User: The target is a GAF domain-containing protein from Alteribacillus, and the binder is a 64-residue minibinder.

Target sequence: MNKSELLDEMRLEVGRAQDQAMTLDEFYQNVLQTFEHTWSFCDRTFILDYQWEYFNVIGLQEPKIRYDVKDTQAMYCAIHGKTASYSTIHSNFLCTPFYHNALLKGILVLKVNTESYVFQKEDVVFLEEVSRFLGTATLDFV

Starting binder: MTEEDKAFALAVELFDKMLEYRKYLTKADGENLMARLILGQSQTDQEALRQAQRDLEAIVAARQ

Folding the sequences together gives this model.
Amino acid sequence: MNKSELLDEMRLEVGRAQDQAMTLDEFYQNVLQTFEHTWSFCDRTFILDYQWEYFNVIGLQEPKIRYDVKDTQAMYCAIHGKTASYSTIHSNFLCTPFYHNALLKGILVLKVNTESYVFQKEDVVFLEEVSRFLGTATLDFV
Amino acid sequence: MTEEDKAFALAVELFDKMLEYRKYLTKADGENLMARLILGQSQTDQEALRQAQRDLEAIVAARQ
Repeated sequence: MNKSELLDEMRLEVGRAQDQAMTLDEFYQNVLQTFEHTWSFCDRTFILDYQWEYFNVIGLQEPKIRYDVKDTQAMYCAIHGKTASYSTIHSNFLCTPFYHNALLKGILVLKVNTESYVFQKEDVVFLEEVSRFLGTATLDFV
Repeated sequence: MTEEDKAFALAVELFDKMLEYRKYLTKADGENLMARLILGQSQTDQEALRQAQRDLEAIVAARQ
């Protein structure tokens, strides 16, 4: 499957994630599972769910994790309104914010292993597309 | 420095002040100021960002 076909498949699955969810949390989990199940190079995907002073971390198997907003470098992507990348020794990350109108809802984070994958422009475009969908689709959950 | 760079610098300054004074902000205050921050930044609206900062300072002054 080439990259274009892969991303088209993922678009369909992200659309289904909304249709199959009863709650916002379930919708987020379904979107995260699309990346992890369909994209062979995805190491981990998670959402930083914005709660004013902290982020709730969604998509990690650990007990409920919170990051203080002041300690979270990814917050500046949300202030800037643009996808940002950063790297550790072992990992490359893409972070993209998503909003409902002007209200920050969260940050979608995609993690890959540094040794396995280097992010491409079309990855950024796709991640931003999913983030706009996340922001728009929150209108459908109560 | 571009107008976009100036707006971003103002947005970062506003955010840093919101964090500094967060004990004086209700959740509703924080949500309002954050929405104004994001909208002002996205529209490159420096005056909206400055007004949001003045409103923050007024809230803090009233509650100190």

What is the site like?

Advisor: It combines a largely hydrophobic helical patch (M75, Y76, I79, H80), the aromatics Y50 and W52, the charged E53, D68 and K70, and a stretch from Y99 to L104. Two binder helices cover it. In what follows, residues numbered 49 and above are the target's, and lower ones the binder's. All structures and outcomes are computed, so each effect on binding is a prediction rather than a measurement.

User: How would L19M with T26Y change engagement with the target?

Advisor: It greatly weakens predicted engagement. L19 in helix 1 originally rests against target K70, and T26 in the loop grazes W52. The variant cannot be placed reliably, so contacts do not explain the loss. The starting design remains the current lead.

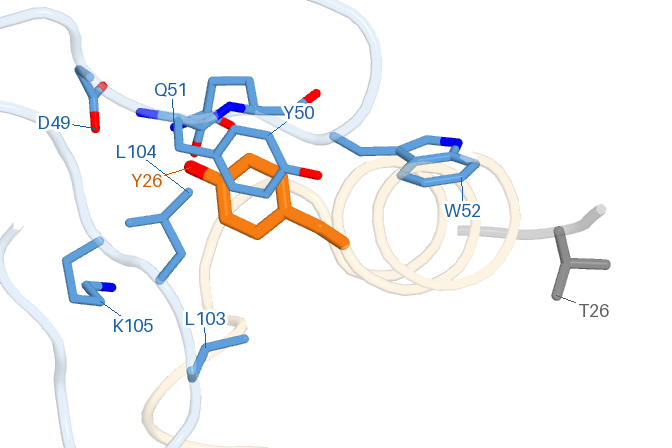
T26Y overlaid on the earlier pose near target Y50, Q51 and W52, with the old side chain gray, the new orange and target residues blue. Each close-up shows one of several predicted models, with close polar atoms joined by dashes; a bond that most other predictions lack is treated as absent in the text.

User: Which way do F8L and F15P shift affinity?

Advisor: Sharply downward, by prediction, with no dependable pose. In the current lead, F8 covers target I79 and H80, while F15 meets V69, M75, Y76 and I79. Both rings disappear, and proline may also distort helix 1.

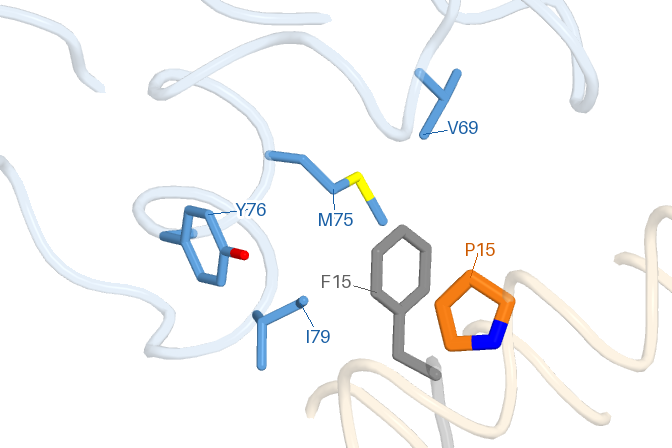
F15P with target V69, M75, Y76 and I79.

User: Do E31Y and A35S improve complementarity?

Advisor: Yes, predicted binding improves, and this becomes the current lead. In helix 2, E31 has no stable partner, whereas Y31 lies against target Y50, Q51, W52 and L103. S35 turns a faint touch on A102 into packing and a backbone hydrogen bond. Elsewhere, R22 gains a salt bridge to E53, and K27 a hydrogen bond to Q51. Either mutation could be responsible.

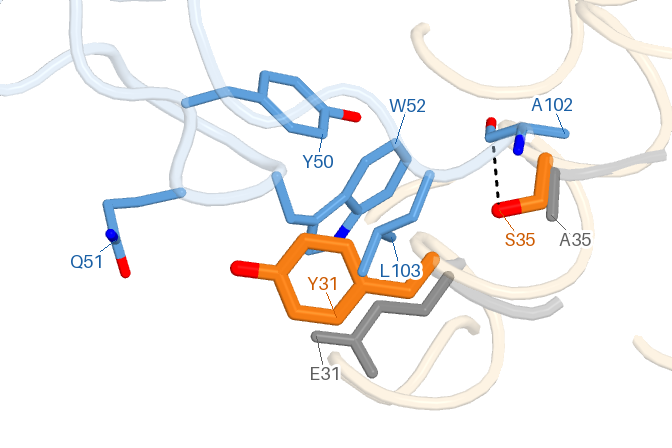
E31Y and A35S with target Y50, Q51, W52, A102 and L103.

User: How's binding affected by Y31H and L39Q?

Advisor: Hardly at all in the prediction, so the current lead stays. H31 keeps target Y50 and L103 but gives up Q51 and W52, and K27 also leaves W52. Position 39 skims A102 either way. A smaller ring may preserve the packing that matters.

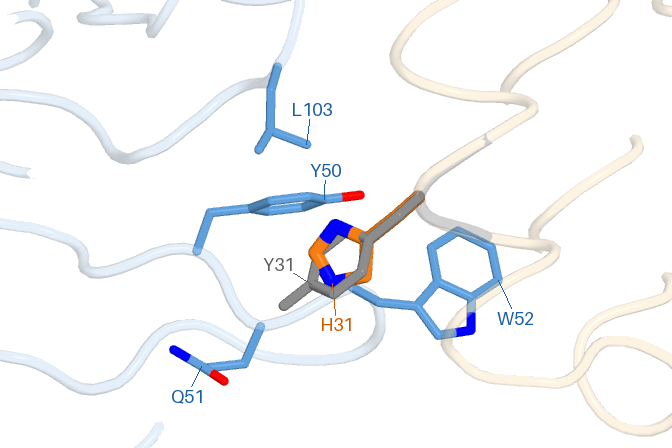
Y31H with target Y50, Q51, W52 and L103.

User: How would A11V with D16Y change engagement?

Advisor: It greatly weakens modelled engagement. V11 presses on target I79, which alanine only brushes, and Y16 loses aspartate's light touch on Y76. V12 and F15 both lose Y76, and Y31 loses Q51. Added bulk may displace helix 1, though neither mutation is tested alone.

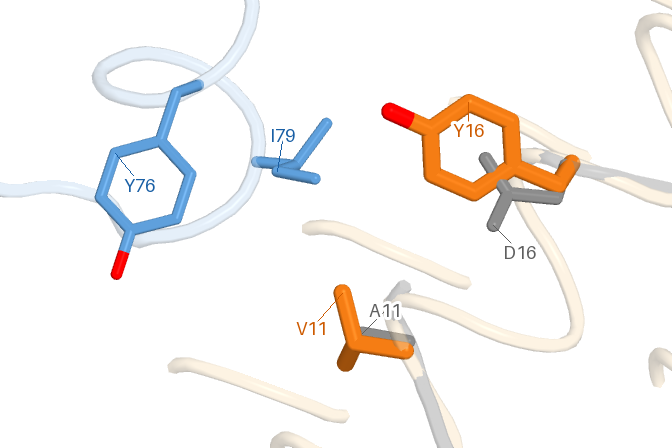
A11V and D16Y with target Y76 and I79.

User: Predict the direction in which R22S shifts affinity.

Advisor: Downward; predicted affinity drops. R22 in helix 1 forms salt bridges with target E53 and D68, while serine offers just a hydrogen bond to E53. Reaching those acids apparently outweighs sitting near the positive K70.

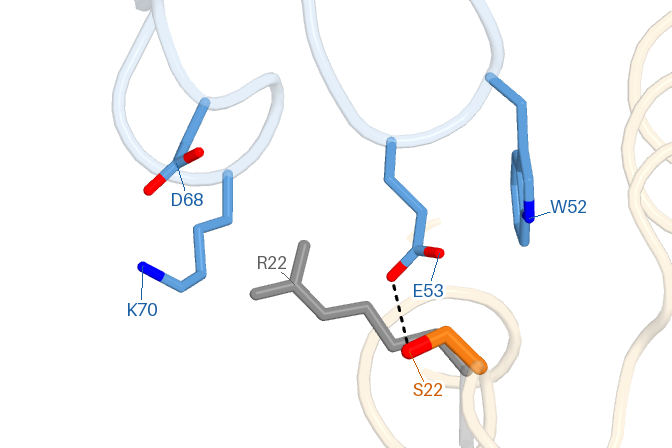
R22S with target W52, E53, D68 and K70.

User: Do F15E and Q41K improve complementarity?

Advisor: No, predicted binding is far worse, and no reliable pose emerges. F15 normally sits on the target's hydrophobic patch, while Q41 in helix 2 grazes I79 and H80. Burying a charge at 15 is plausibly costly, but lysine may contribute.

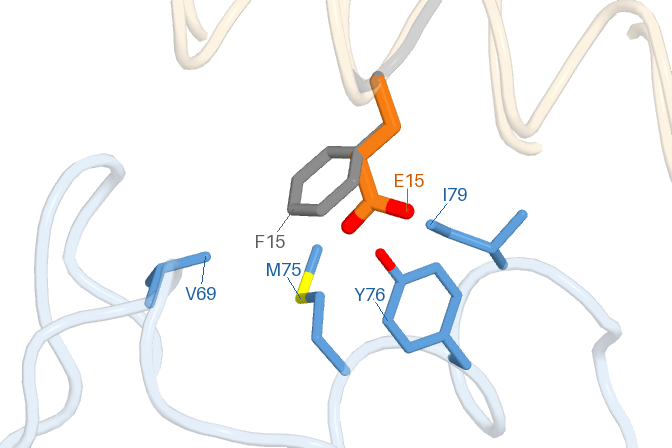
F15E overlaid on the earlier pose, with target V69, M75, Y76 and I79.

User: How's binding affected by M18F?

Advisor: Negatively, by prediction. Both side chains reach from helix 1 to target W52, but K27 loses its hydrogen bond to Q51. The rigid ring may fit less easily than flexible methionine.

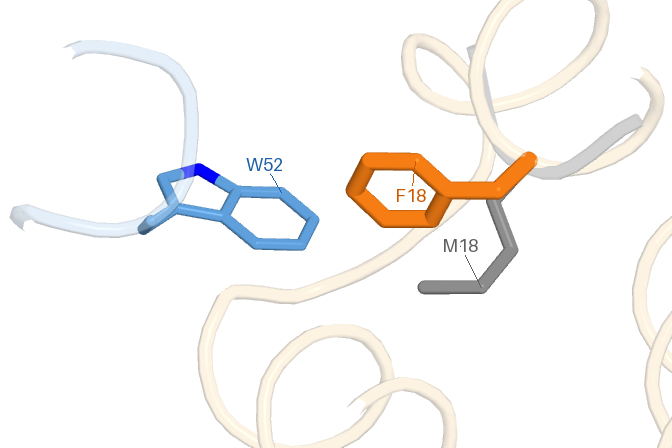
M18F with target W52.

User: How would A11V with L37T change engagement?

Advisor: It severely weakens predicted engagement, leaving the pose uncertain. In the current lead, A11 brushes target I79 and L37 packs against it from helix 2. Enlarging one while making the other shorter and more polar may spoil that fit.

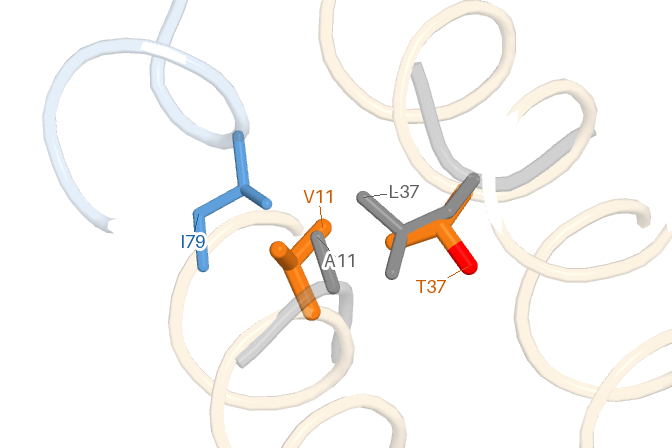
A11V and L37T with target I79.

User: Which way does Q41M shift affinity?

Advisor: Upward; predicted affinity rises, making this the current lead. Glutamine only skims target I79 and H80, whereas methionine settles against H80, probably because its nonpolar chain suits the ring. Binder E4 gains a hydrogen bond to H80 and a salt bridge to K82, although K27 loses its bond to Q51.

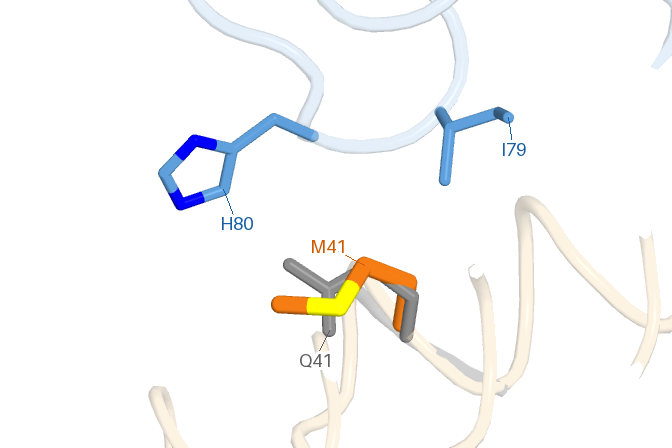
Q41M with target I79 and H80.

User: Do G40A and S42R improve complementarity?

Advisor: Yes, modelled binding improves, and both join the current lead. Neither original residue has a lasting target contact. R42 now hydrogen-bonds to the backbone of target N101, while A40 still has no partner but may steady helix 2. K27 regains its bond to Q51, and Y31 bonds to the Y50 backbone. The trial cannot divide the credit.

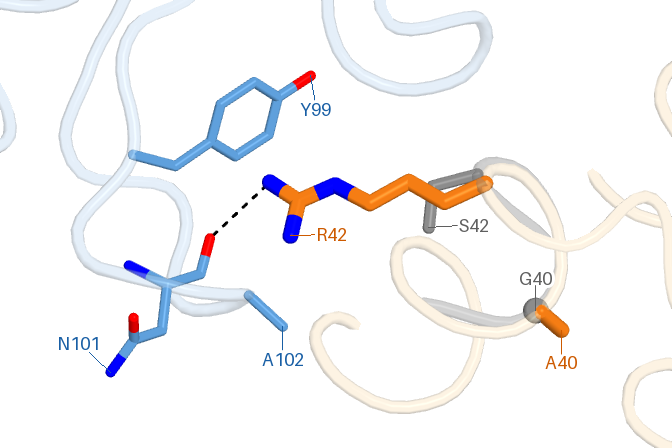
S42R and G40A with target Y99, N101 and A102.

User: How's binding affected by L19S?

Advisor: It isn't, really, in the prediction, and the current lead stays. Leucine touches target W52 and K70; serine keeps only K70. R22 loses its salt bridge to E53, while F15 picks up K70 and Y76, perhaps compensating.

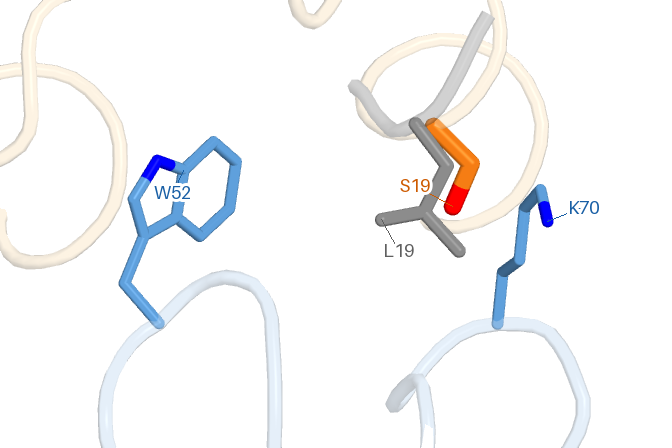
L19S with target W52 and K70.

User: How would L37I change engagement?

Advisor: It leaves predicted engagement about the same, so leucine stays. Packing against target I79 fades to a light touch, suggesting some latitude while the side chain remains hydrophobic.

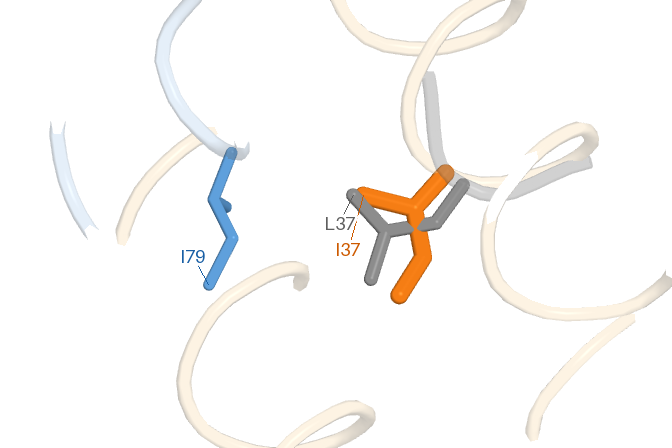
L37I with target I79.

User: Predict how F15P and M41F shift affinity.

Advisor: Downward; expected affinity drops steeply. P15 keeps target M75 but loses V69 and I79, while F41 adds I79 to the H80 contact. E4 loses both its partners, and R22's packing moves from E53 to W52. Proline disturbing helix 1 is a likely cause, though not isolated.

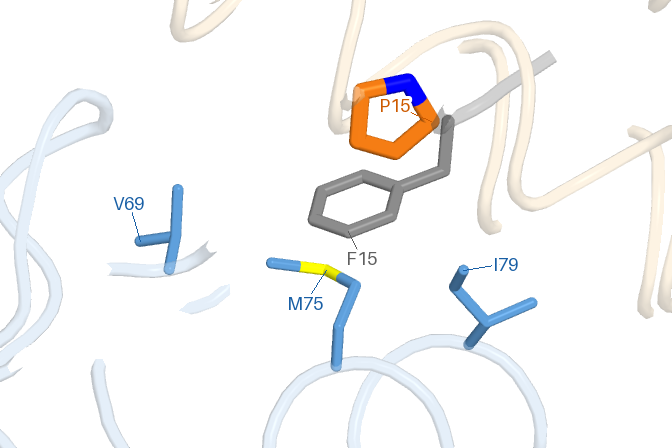
F15P with target V69, M75 and I79.

User: Does F15I improve complementarity?

Advisor: No, predicted binding worsens. Isoleucine retains target M75 and I79 but misses V69. E4 lets go of H80 and K82, although M41 gains I79. Hydrophobicity alone seems insufficient without phenylalanine's reach and shape.

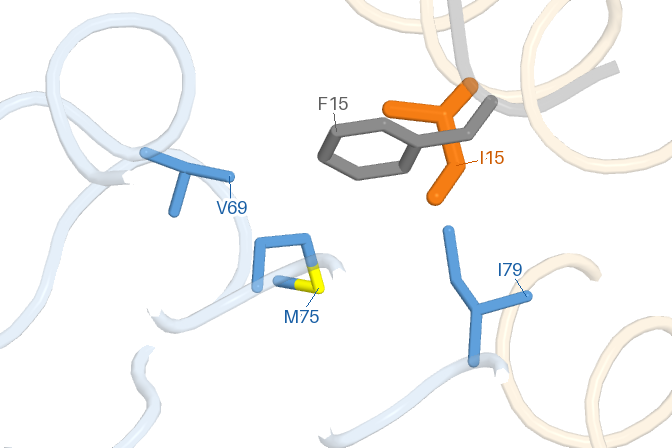
F15I with target V69, M75 and I79.

User: How's binding affected by K27Q?

Advisor: Barely, by prediction, so lysine stays. At this helix 2 position, glutamine keeps the packing on target W52 and drops the hydrogen bond to Q51, which therefore looks dispensable. R22 also no longer sits close to K70.

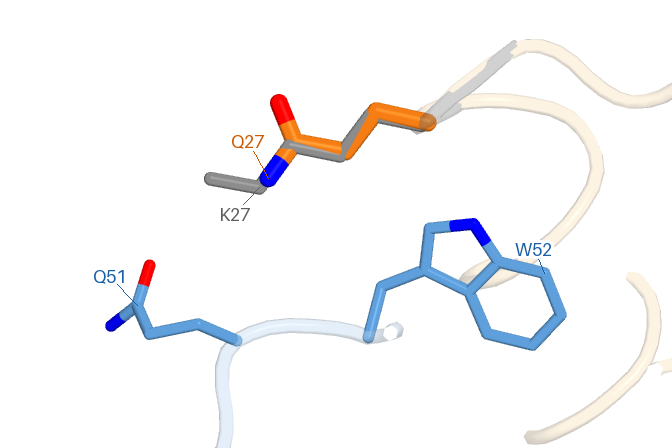
K27Q with target Q51 and W52.

User: How would F8H with Y31I change engagement?

Advisor: It weakens computed engagement. H8 keeps target H80 but loses Y76 and I79. I31 merely grazes Y50, W52 and L103, without tyrosine's packing or backbone hydrogen bond. E4's links vanish too, and new Y76 contacts from F15 and D16 apparently do not compensate. Either mutation could be at fault.

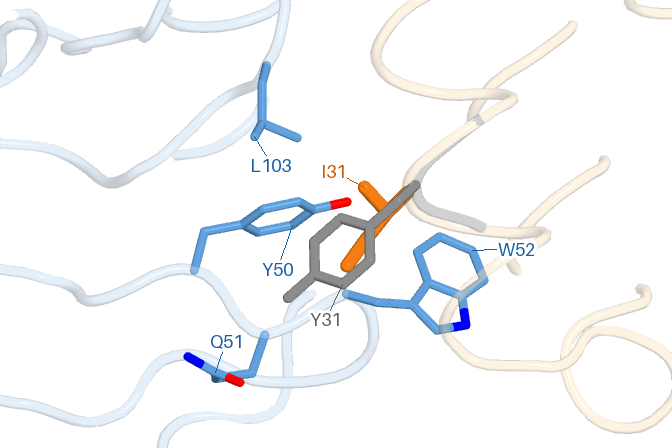
Y31I with target Y50, Q51, W52 and L103.

User: Which way do E4K and A11V shift affinity?

Advisor: Far downward, by prediction. K4 in helix 1 loses glutamate's bonds to target H80 and K82, and the latter may repel it. V11 again packs against I79, while I38 loses L104. Charge reversal and crowding are both plausible causes.

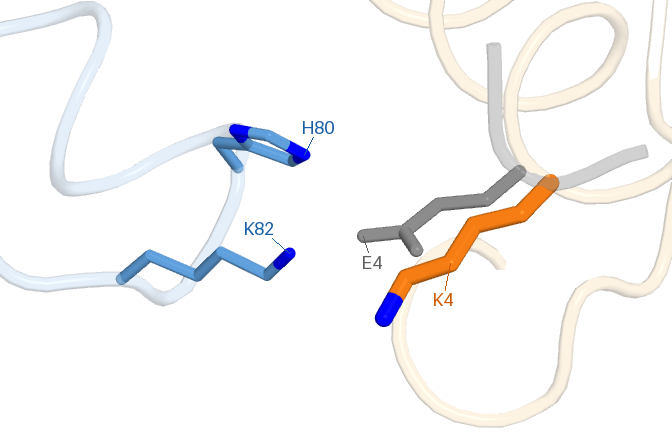
E4K with target H80 and K82.

User: Do G30Y and M34V improve complementarity?

Advisor: No, predicted binding worsens. In helix 2, G30 hardly meets target W52, whereas Y30 bonds to its backbone and packs against W52 and E53. V34 trades methionine's Y50 and M75 contacts for W52. Helix 1 gains contacts with Y76 but loses others with H80, W52 and E53. Losing methionine's reach may outweigh the additions, or tyrosine may crowd its neighbors.

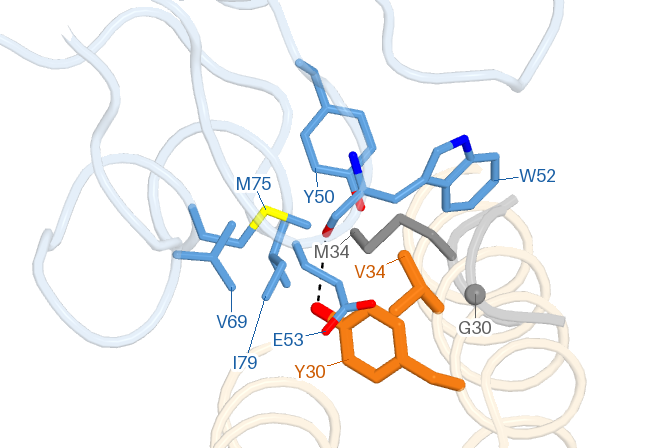
M34V and G30Y with target Y50, W52, E53 and M75.

User: Which design is best overall, and what does this target want?

Advisor: The best carries E31Y, A35S, G40A, Q41M and S42R. Its predicted binding is far better than the start's, with a confidently modelled interface.

Final binder: MTEEDKAFALAVELFDKMLEYRKYLTKADGYNLMSRLILAMRQTDQEALRQAQRDLEAIVAARQ

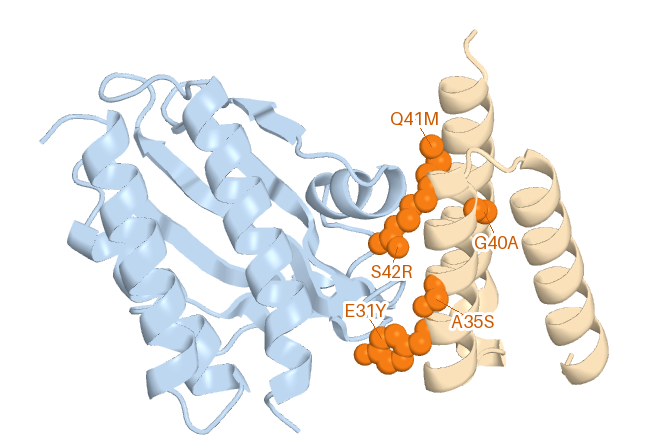
The final complex, with the target pale blue, the binder pale orange and the changed side chains as orange spheres.

The predictions favor a hydrophobic center: binder F8, V12, F15, L37 and M41 over the target's helical patch, M34 spanning Y50 and M75, and I38 against Y99, A102 and L104. Single mutations support phenylalanine over isoleucine at 15, methionine over glutamine at 41, and methionine over phenylalanine at 18, beside W52. Paired mutations suggest an aromatic ring at 31, against Y50 and L103.

Around that center, they favor arginine at 22 for target E53 and D68, probably glutamate at 4 for H80 and K82, and possibly hydrogen-bond donors at 35 and 42 for the backbone of A102 and N101. Positions 19, 27 and 37 tolerate serine, glutamine and isoleucine, respectively.

They argue against proline or glutamate at 15 and valine at 11. Every variant carrying one of these fares far worse, though always alongside another mutation.